User: My target is a pyridoxamine 5'-phosphate oxidase N-terminal domain-containing protein from Actinomycetes, and my starting design is an antibody Fv.

Target: MPCGYLDHTTDDQGAPMAEPKLSDRSAERIGWLTTVTPKGRPAPRPVWFVLDGADIVVFSKPDTAKLRHIEANPEVSFHLNGNESGGAILVVNGKAHVEEGKASEAPGYLDKYGPAYAAIGFETPDAFDAEYSVRIRLVPDRTWGW

Starting design: VH: QVQLQESGPGLVKPSETLSLTCTVSGFSLIDVFLHWVRQAPGKGLEWLGVILIFGKTNYNTPFTSRLTISVDTSKNQFSLKLSSVTAADTAVYYCARSVDFAIDHWGQGTLVTVSS VL: EIVLTQSPDFQSVTPKEKVTITCRASQSVIKVLHWYQQKPDQSPKLLIKHATTLVSGIPSRFSGSGSGTDFTLTINSLEAEDAATYYCQQGYSTLRTFGQGTKLEIK

Computed backbone of the complex, before any changes:
Amino acid sequence: MPCGYLDHTTDDQGAPMAEPKLSDRSAERIGWLTTVTPKGRPAPRPVWFVLDGADIVVFSKPDTAKLRHIEANPEVSFHLNGNESGGAILVVNGKAHVEEGKASEAPGYLDKYGPAYAAIGFETPDAFDAEYSVRIRLVPDRTWGW
Amino acid sequence: QVQLQESGPGLVKPSETLSLTCTVSGFSLIDVFLHWVRQAPGKGLEWLGVILIFGKTNYNTPFTSRLTISVDTSKNQFSLKLSSVTAADTAVYYCARSVDFAIDHWGQGTLVTVSS
Amino acid sequence: EIVLTQSPDFQSVTPKEKVTITCRASQSVIKVLHWYQQKPDQSPKLLIKHATTLVSGIPSRFSGSGSGTDFTLTINSLEAEDAATYYCQQGYSTLRTFGQGTKLEIK
Repeated sequence: MPCGYLDHTTDDQGAPMAEPKLSDRSAERIGWLTTVTPKGRPAPRPVWFVLDGADIVVFSKPDTAKLRHIEANPEVSFHLNGNESGGAILVVNGKAHVEEGKASEAPGYLDKYGPAYAAIGFETPDAFDAEYSVRIRLVPDRTWGW
Repeated sequence: QVQLQESGPGLVKPSETLSLTCTVSGFSLIDVFLHWVRQAPGKGLEWLGVILIFGKTNYNTPFTSRLTISVDTSKNQFSLKLSSVTAADTAVYYCARSVDFAIDHWGQGTLVTVSS
Repeated sequence: EIVLTQSPDFQSVTPKEKVTITCRASQSVIKVLHWYQQKPDQSPKLLIKHATTLVSGIPSRFSGSGSGTDFTLTINSLEAEDAATYYCQQGYSTLRTFGQGTKLEIK
């Protein structure tokens, strides 16, 4: 068997994985968005997210490193936290695109994150929309986990 | 058992400072917005301003020169001071909180009359 | 400043009727529009938040609809206890604003 190929439908031990679905985990508060730097290195960071159909939607401040990375190389990875036993793994690879749109317009965003705005110093939804003014859409290519 | 209770003088003389305190219980101050709202007799609701626990305030435009809202976390209180009052400031004053940008709990209100 | 204009200012209604109250914003508040009920000599009470979400403990005859600039509160089959003044309020912008109020009276 050729080295270097991993079947995304099995774990590292070769066991069949359950069909992971991001839609079953949409209420989780933190996901990890990994972008590719100009030198080809992975750069992960925690992000807030909501789903729009199969797509993952993230809002960012302008002029951040992740936006420059995405402009140069749209290949990204997104994953959720696993559990304390190393289970509940879900990883989504795909392409990221920058779009127009406000967090307050994204279905479910204010319901999910609005209660946290005070703790991070945002008094109103329009203040958050003005500062986190860049919508990133991740279009999935592959999903796997266990 | 979220509770908010206004306290302070019910009568204030013109040109003096109206001072009210809201005592709160049953919730953490770190995750909430704390508001003052008033209602003149027979009139609608008027938003005065808001404070976050870390001290950021926003005041309704007509009140920016006269209004101070402050918070004392050691006493679970936040307060309103409105300077240079006139008869137009006679109203029921409510303290209130919001979490998700809707005001979900209100105090019972306290009437303040501005009269000589 | 975002001005909220309610209609009607006043309505006299018969029990069991359907009542609609409108709130129009001078600019978009997306869905950050809330409805309050205030009975005489009482504090306001939150009924509907974020345009459409019924608050726990509020009777299901109350519902809200709309987004952007045009919003509606509906009372399906009015009860005598619903006689009150109703306010819309936007929490989208830094300067929160209330509508002028709609008073409902029972015939």

How does the antibody sit on the target?

Model: The structures and binding changes described here are computed predictions, not experimental observations. HC and LC mark the antibody's heavy and light chains, each numbered sequentially.

At the center, HC Phe101 in CDR-H3 lies against target Gly114, Tyr117, Thr124 and Pro125, while HC Val99 and Asp100 meet target Pro115. HC Phe33 covers target Ala118, Phe122 and Glu123. That glutamate also hydrogen-bonds with HC Asn58 and, through its backbone, LC Arg96. LC Tyr92 rests on target Pro125 and Asp126, pairs backbone to backbone with the latter, and hydrogen-bonds to target Asp129.

User: What does HC I103M + LC S93Y do?

Model: This design scores above the start and becomes the parent sequence, on which further replacements are made. LC Ser93 only grazes target Thr124 and Asp126, whereas the larger tyrosine lies against Asp126. HC residue 103 has no stable target contact as either isoleucine or methionine. Elsewhere, LC His50 reaches target Leu110, and LC Thr53 hydrogen-bonds to target Asp111. The gain cannot be assigned to either replacement alone.

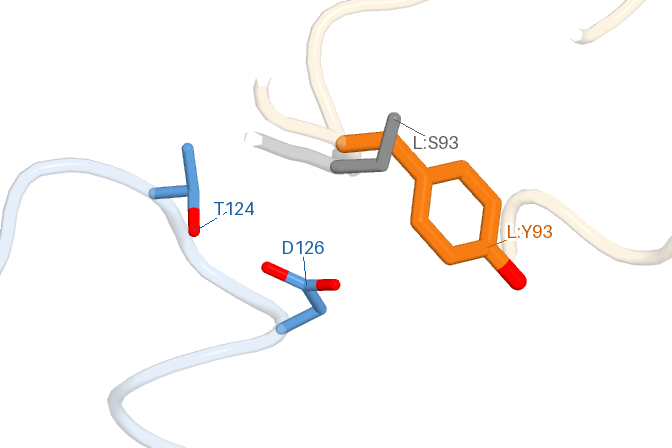
LC S93Y is shown with the old side chain in gray, the new one in orange, and target Thr124 and Asp126 in blue. These views use one predicted model apiece and draw its polar contacts as dashes; the discussion ignores those that don't recur across predictions.

User: How about HC V99I + LC Y92H?

Model: Computed binding goes down, so the parent sequence stays. HC Ile99 meets target Pro115 just as valine does. LC His92 keeps the backbone pairing with target Asp126 but loses tyrosine's contact with target Ser104 and its hydrogen bond to Asp129. Histidine's shorter reach is a plausible cause, though the isoleucine may contribute.

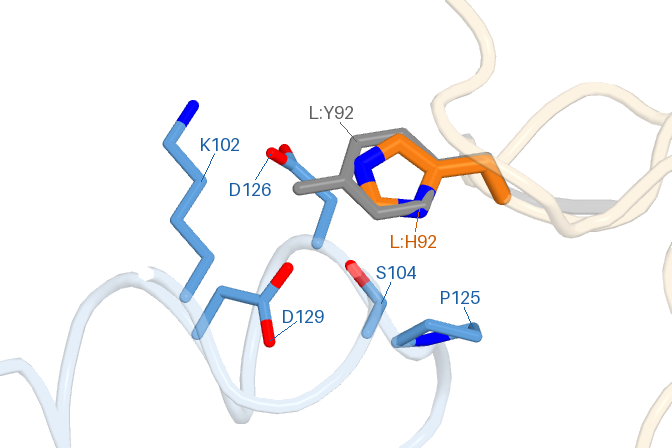
LC Y92H is shown with target Lys102, Ser104, Pro125, Asp126 and Asp129.

User: And LC G91F?

Model: It scores about level with the parent sequence and is not kept. Glycine skims target Pro125, and even the phenylalanine ring only brushes target Glu123, Thr124 and Pro125. Target Glu123 trades a salt bridge with HC Lys56 for one with LC Arg96, changes that may offset each other.

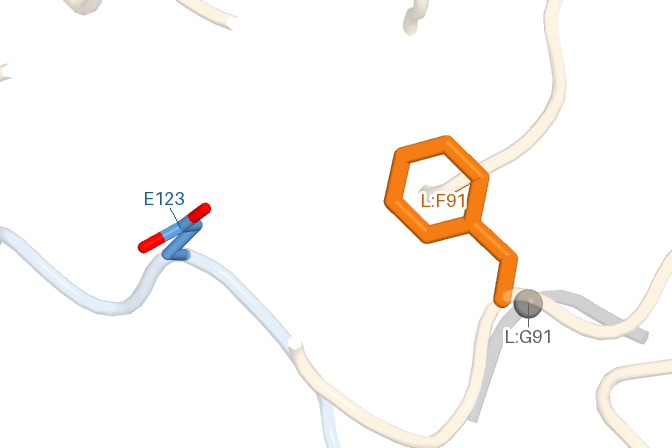
LC G91F is shown beside target Glu123.

User: What happens with HC D100Y?

Model: This replacement is expected to enhance affinity, and it is carried forward. HC Asp100 puts a negative charge close to target Asp111. Tyrosine removes that charge, keeps the contacts with target Gly114 and Pro115, and hydrogen-bonds to the backbone of target Leu110. LC Lys31 also gains a salt bridge with target Asp111, although HC Lys56 loses its own with target Glu123. Relief of repulsion probably helps, along with the new hydrogen bond.

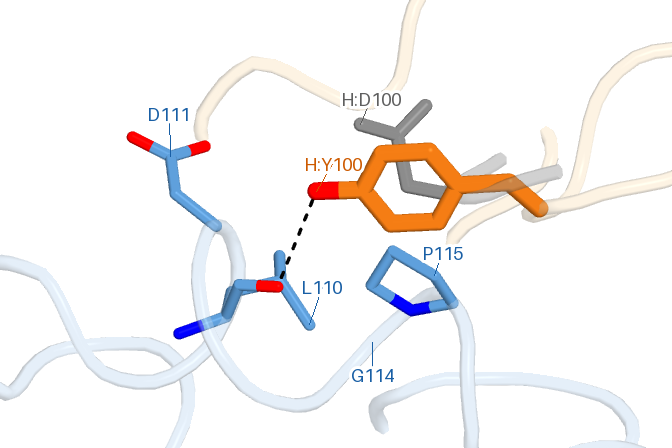
HC D100Y is shown among target Leu110, Asp111, Gly114 and Pro115.

User: What about HC F54H + LC G91D?

Model: The design scores far below the parent sequence and is dropped. HC Phe54 has a glancing contact with target Gly121 that histidine does not hold. LC Asp91, like glycine, only skims target Thr124 and Pro125. Elsewhere, the bonds from HC Tyr100 to target Leu110 and from LC Lys31 to target Asp111 disappear. A new carboxylate may be unwelcome near this acidic surface, but its effect is not separated from the histidine's.

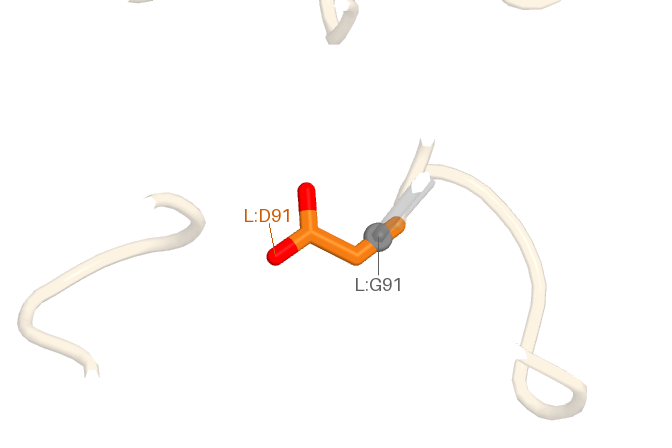
LC G91D is shown with no target residue close enough to draw.

User: How does HC D31N + LC Y93S fare?

Model: Computed binding is essentially unchanged, and the parent sequence stands. HC residue 31 lightly contacts target Ala118 and Ala119 in either form. LC Ser93 exchanges tyrosine's packing against target Asp126 for a hydrogen bond to it. Hydrogen bonds from LC Tyr92 to target Ser104 and from LC Arg96 to the target Glu123 backbone are lost, perhaps balancing any benefit.

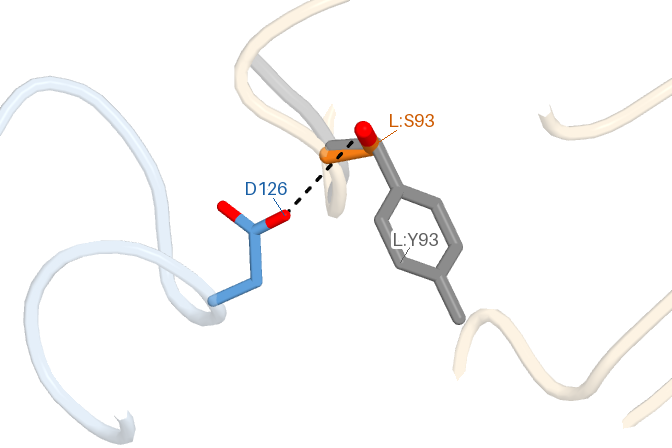
LC Y93S is shown next to target Asp126.

User: What does LC T94P do?

Model: It is expected to reduce affinity sharply, so threonine stays. LC Thr94 hydrogen-bonds to target Asp126 through both backbone and side chain. Proline has neither a backbone NH nor a hydroxyl, and simply leans on target Thr124. Losing those bonds likely explains the drop, and the rigid ring may also strain the loop.

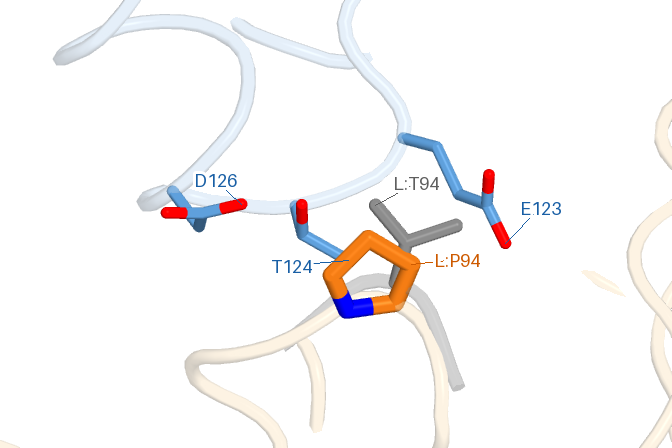
LC T94P is shown with target Glu123, Thr124 and Asp126.

User: And HC F101K?

Model: Computed binding goes down steeply, and the replacement is discarded. HC Phe101 nestles among target Leu110, Gly114, Tyr117, Glu123, Thr124 and Pro125. The lysine design cannot be placed reliably on the target, so its contacts are unknown. A flexible, charged side chain is presumably a poor substitute for a ring in this largely nonpolar hollow.

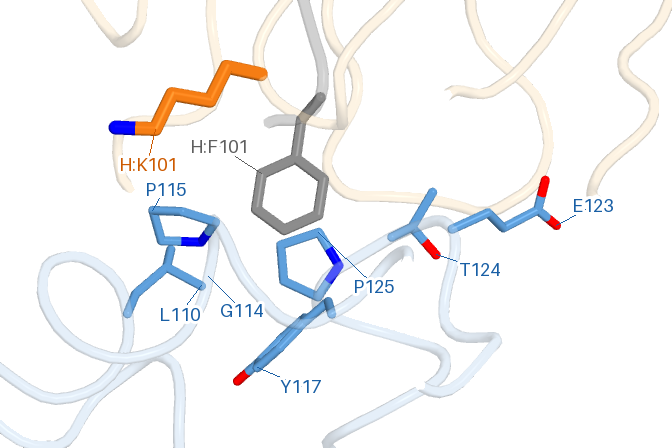
HC F101K is laid onto the parent sequence's pose, among target residues including Leu110, Tyr117 and Pro125.

User: What comes of HC F33V?

Model: This design scores above the parent sequence and takes its place. Valine gives up phenylalanine's contacts with target Ala118 and Phe122 but keeps Glu123. Meanwhile, HC Ile30 reaches target Ala119, HC Lys56 hydrogen-bonds to the target Gly121 backbone, and HC Asn58 presses against target Glu123. The smaller side chain may let the surrounding loops settle closer.

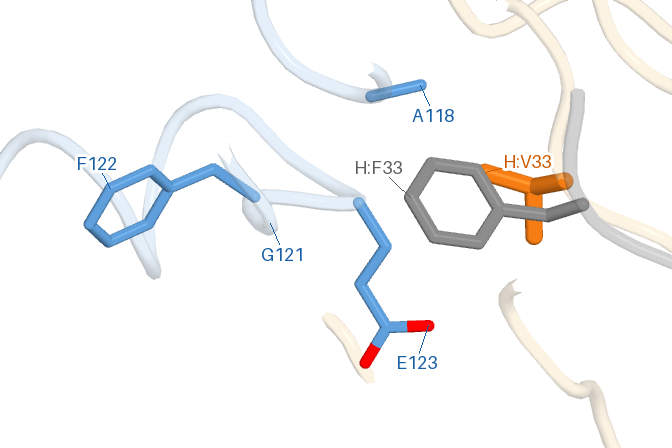
HC F33V is shown with target Ala118, Gly121, Phe122 and Glu123.

User: How about HC V32F?

Model: A large reduction in affinity is expected, and valine is retained. HC Val32 brushes target Ala118, while phenylalanine finds no lasting target contact. HC Ile30 loses target Ala119, and LC Thr94 loses a hydrogen bond to target Asp126. The added bulk may disturb CDR-H1 and harm the interface indirectly.

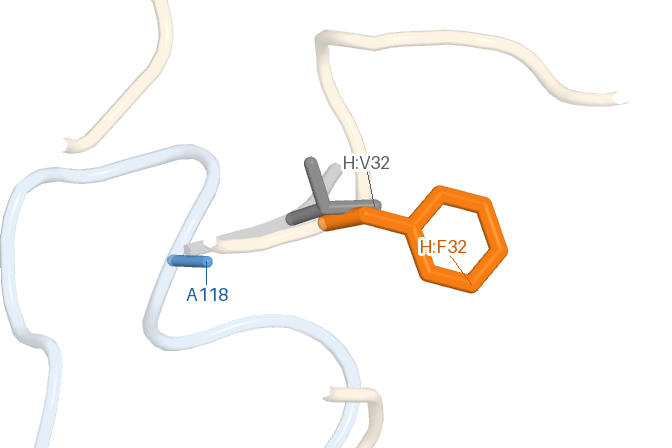
HC V32F is shown near target Ala118.

User: What about HC Y100Q + LC Y93S?

Model: The pair scores about the same as the parent sequence and is not adopted. HC Gln100 keeps the hydrogen bond to the target Leu110 backbone and the contacts with target Gly114 and Pro115, but lacks tyrosine's bonds to target Asp111. LC Ser93 only grazes target Thr124 and Asp126, giving up the ring's packing. A neutral hydrogen-bonding residue may suffice at HC position 100, although the serine could mask a cost.

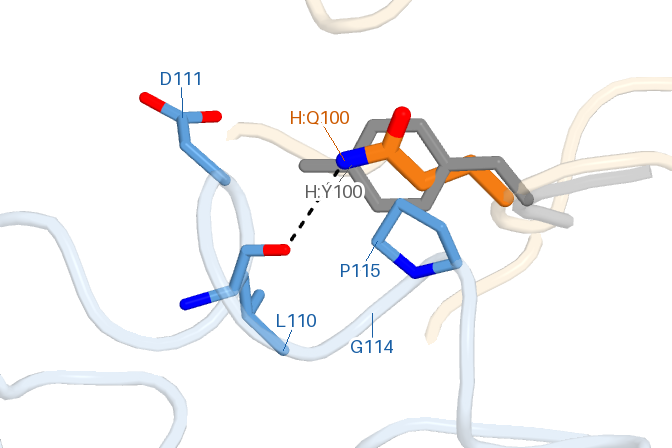
HC Y100Q is shown with target Leu110, Asp111, Gly114 and Pro115.

User: What happens with HC F101S + LC Y92I?

Model: Computed binding goes far down, leaving the parent sequence in place. The pair removes both the HC ring seated between target Leu110, Tyr117 and Pro125 and the LC tyrosine that hydrogen-bonds to target Ser104 and Asp129. The modelled complex is too uncertain to read new contacts from. Lost aromatic packing is a likely cause, consistent with HC F101K, but each replacement's share is unknown.

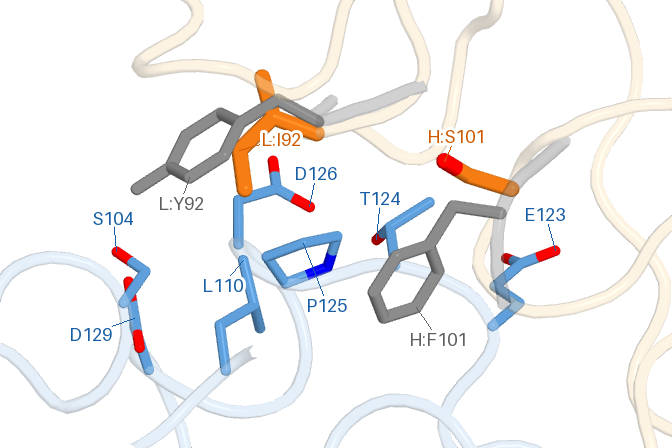
HC F101S + LC Y92I is laid onto the parent sequence's pose, near target residues including Leu110, Pro125, Asp126 and Asp129.

User: And LC G91T?

Model: Predicted affinity holds about steady, so glycine remains. Both residues make only faint contact with target Thr124 and Pro125. LC Val32 gains contact with target Pro125 while HC Leu52 loses target Glu123, apparently an even exchange.

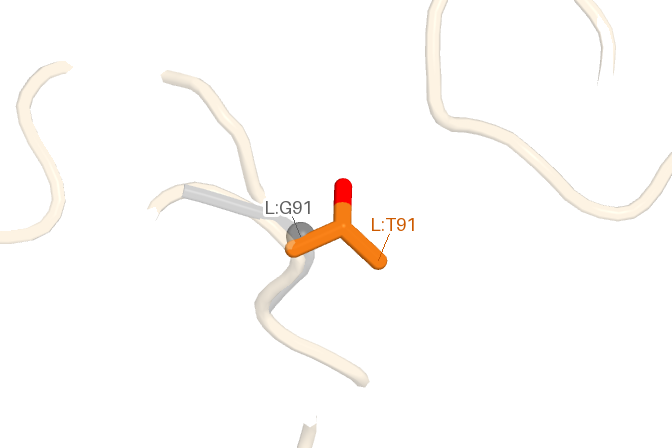
LC G91T is shown without target residues, as none lies near enough.

User: What does HC V33Y do?

Model: It scores far below the parent sequence and is set aside. Where valine meets only target Glu123, tyrosine adds target Tyr117, Ala118 and Phe122, hydrogen-bonding to the backbones of Ala118 and Phe122. However, HC Phe101 loses target Glu123, and LC Tyr92 loses target Ser104. The contacts alone do not explain so large a drop. Since valine also outscores phenylalanine, a bulky ring here may interfere with how the rest of the interface seats.

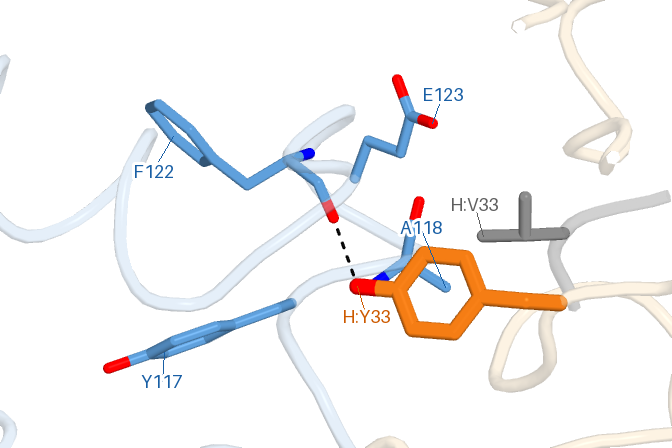
HC V33Y is shown against target Tyr117, Ala118, Phe122 and Glu123.

User: How does HC D31N + LC Y93S fare on the current parent sequence?

Model: Computed binding goes up, and this design becomes the parent sequence. HC Asn31 keeps light contact with target Ala118 and Ala119 and also brushes Pro115. LC Ser93 hydrogen-bonds to target Asp126 in place of tyrosine's packing, while LC Tyr92 loses its bonds to target Ser104 and Asp129. Removing a negative charge may help, as may serine's bond. The same pair is neutral alongside HC Phe33, so its benefit appears to depend on HC Val33, for reasons the contacts leave unclear.

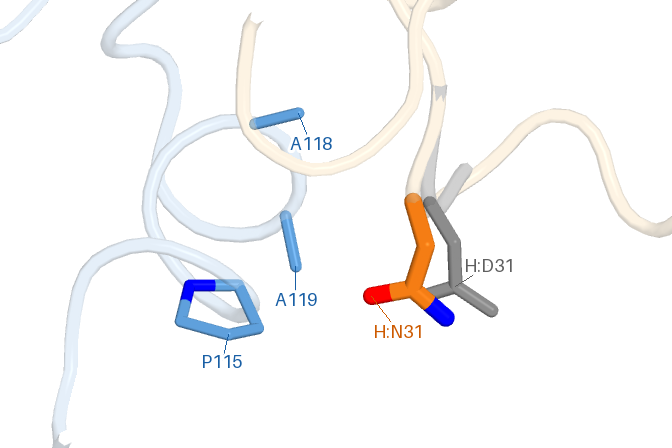
HC D31N is shown with target Pro115, Ala118 and Ala119.

User: What about LC G91Q?

Model: It scores on a par with the parent sequence and is not kept. Glutamine, like glycine, merely skims target Thr124 and Pro125. As with phenylalanine and threonine, an uncharged side chain seems to fit here without adding anything useful.

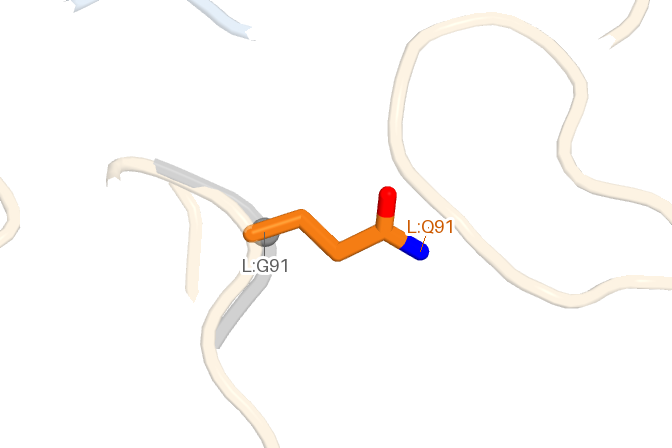
LC G91Q is shown with no target residue within drawing range.

User: Which design is best overall, and what does this target want from a binder?

Model: The best design carries HC D31N + F33V + D100Y + I103M, with the LC back at its starting sequence. It scores far above the start, and its predicted interface is confident.

Best design: VH: QVQLQESGPGLVKPSETLSLTCTVSGFSLINVVLHWVRQAPGKGLEWLGVILIFGKTNYNTPFTSRLTISVDTSKNQFSLKLSSVTAADTAVYYCARSVYFAMDHWGQGTLVTVSS VL: EIVLTQSPDFQSVTPKEKVTITCRASQSVIKVLHWYQQKPDQSPKLLIKHATTLVSGIPSRFSGSGSGTDFTLTINSLEAEDAATYYCQQGYSTLRTFGQGTKLEIK

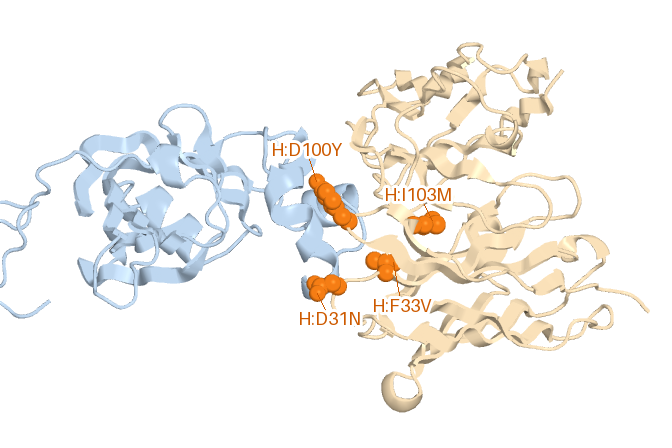
The whole complex is shown with the target in pale blue, the antibody in pale orange, and side chains that differ from the start as orange spheres.

The predictions favor an aromatic core, with HC Phe101 against target Leu110, Tyr117 and Pro125, and LC Tyr92 over target Pro125 and Asp126. Around it, the target's acidic residues call for hydrogen-bond donors and positive charges: HC Tyr100 and LC Lys31 for target Asp111, HC Asn58 and LC Arg96 for target Glu123, and LC Ser93 and the LC Thr94 backbone for target Asp126. HC position 100 does best with a neutral hydrogen-bonding side chain, and HC positions 32 and 33 with compact valines. LC position 91 tolerates varied uncharged residues without gain.

The predictions argue against replacing HC Phe101, putting proline at LC position 94, or placing rings at HC positions 32 and 33, even when a ring adds contacts. They also disfavor aspartate at HC position 100 and, less certainly, at LC position 91.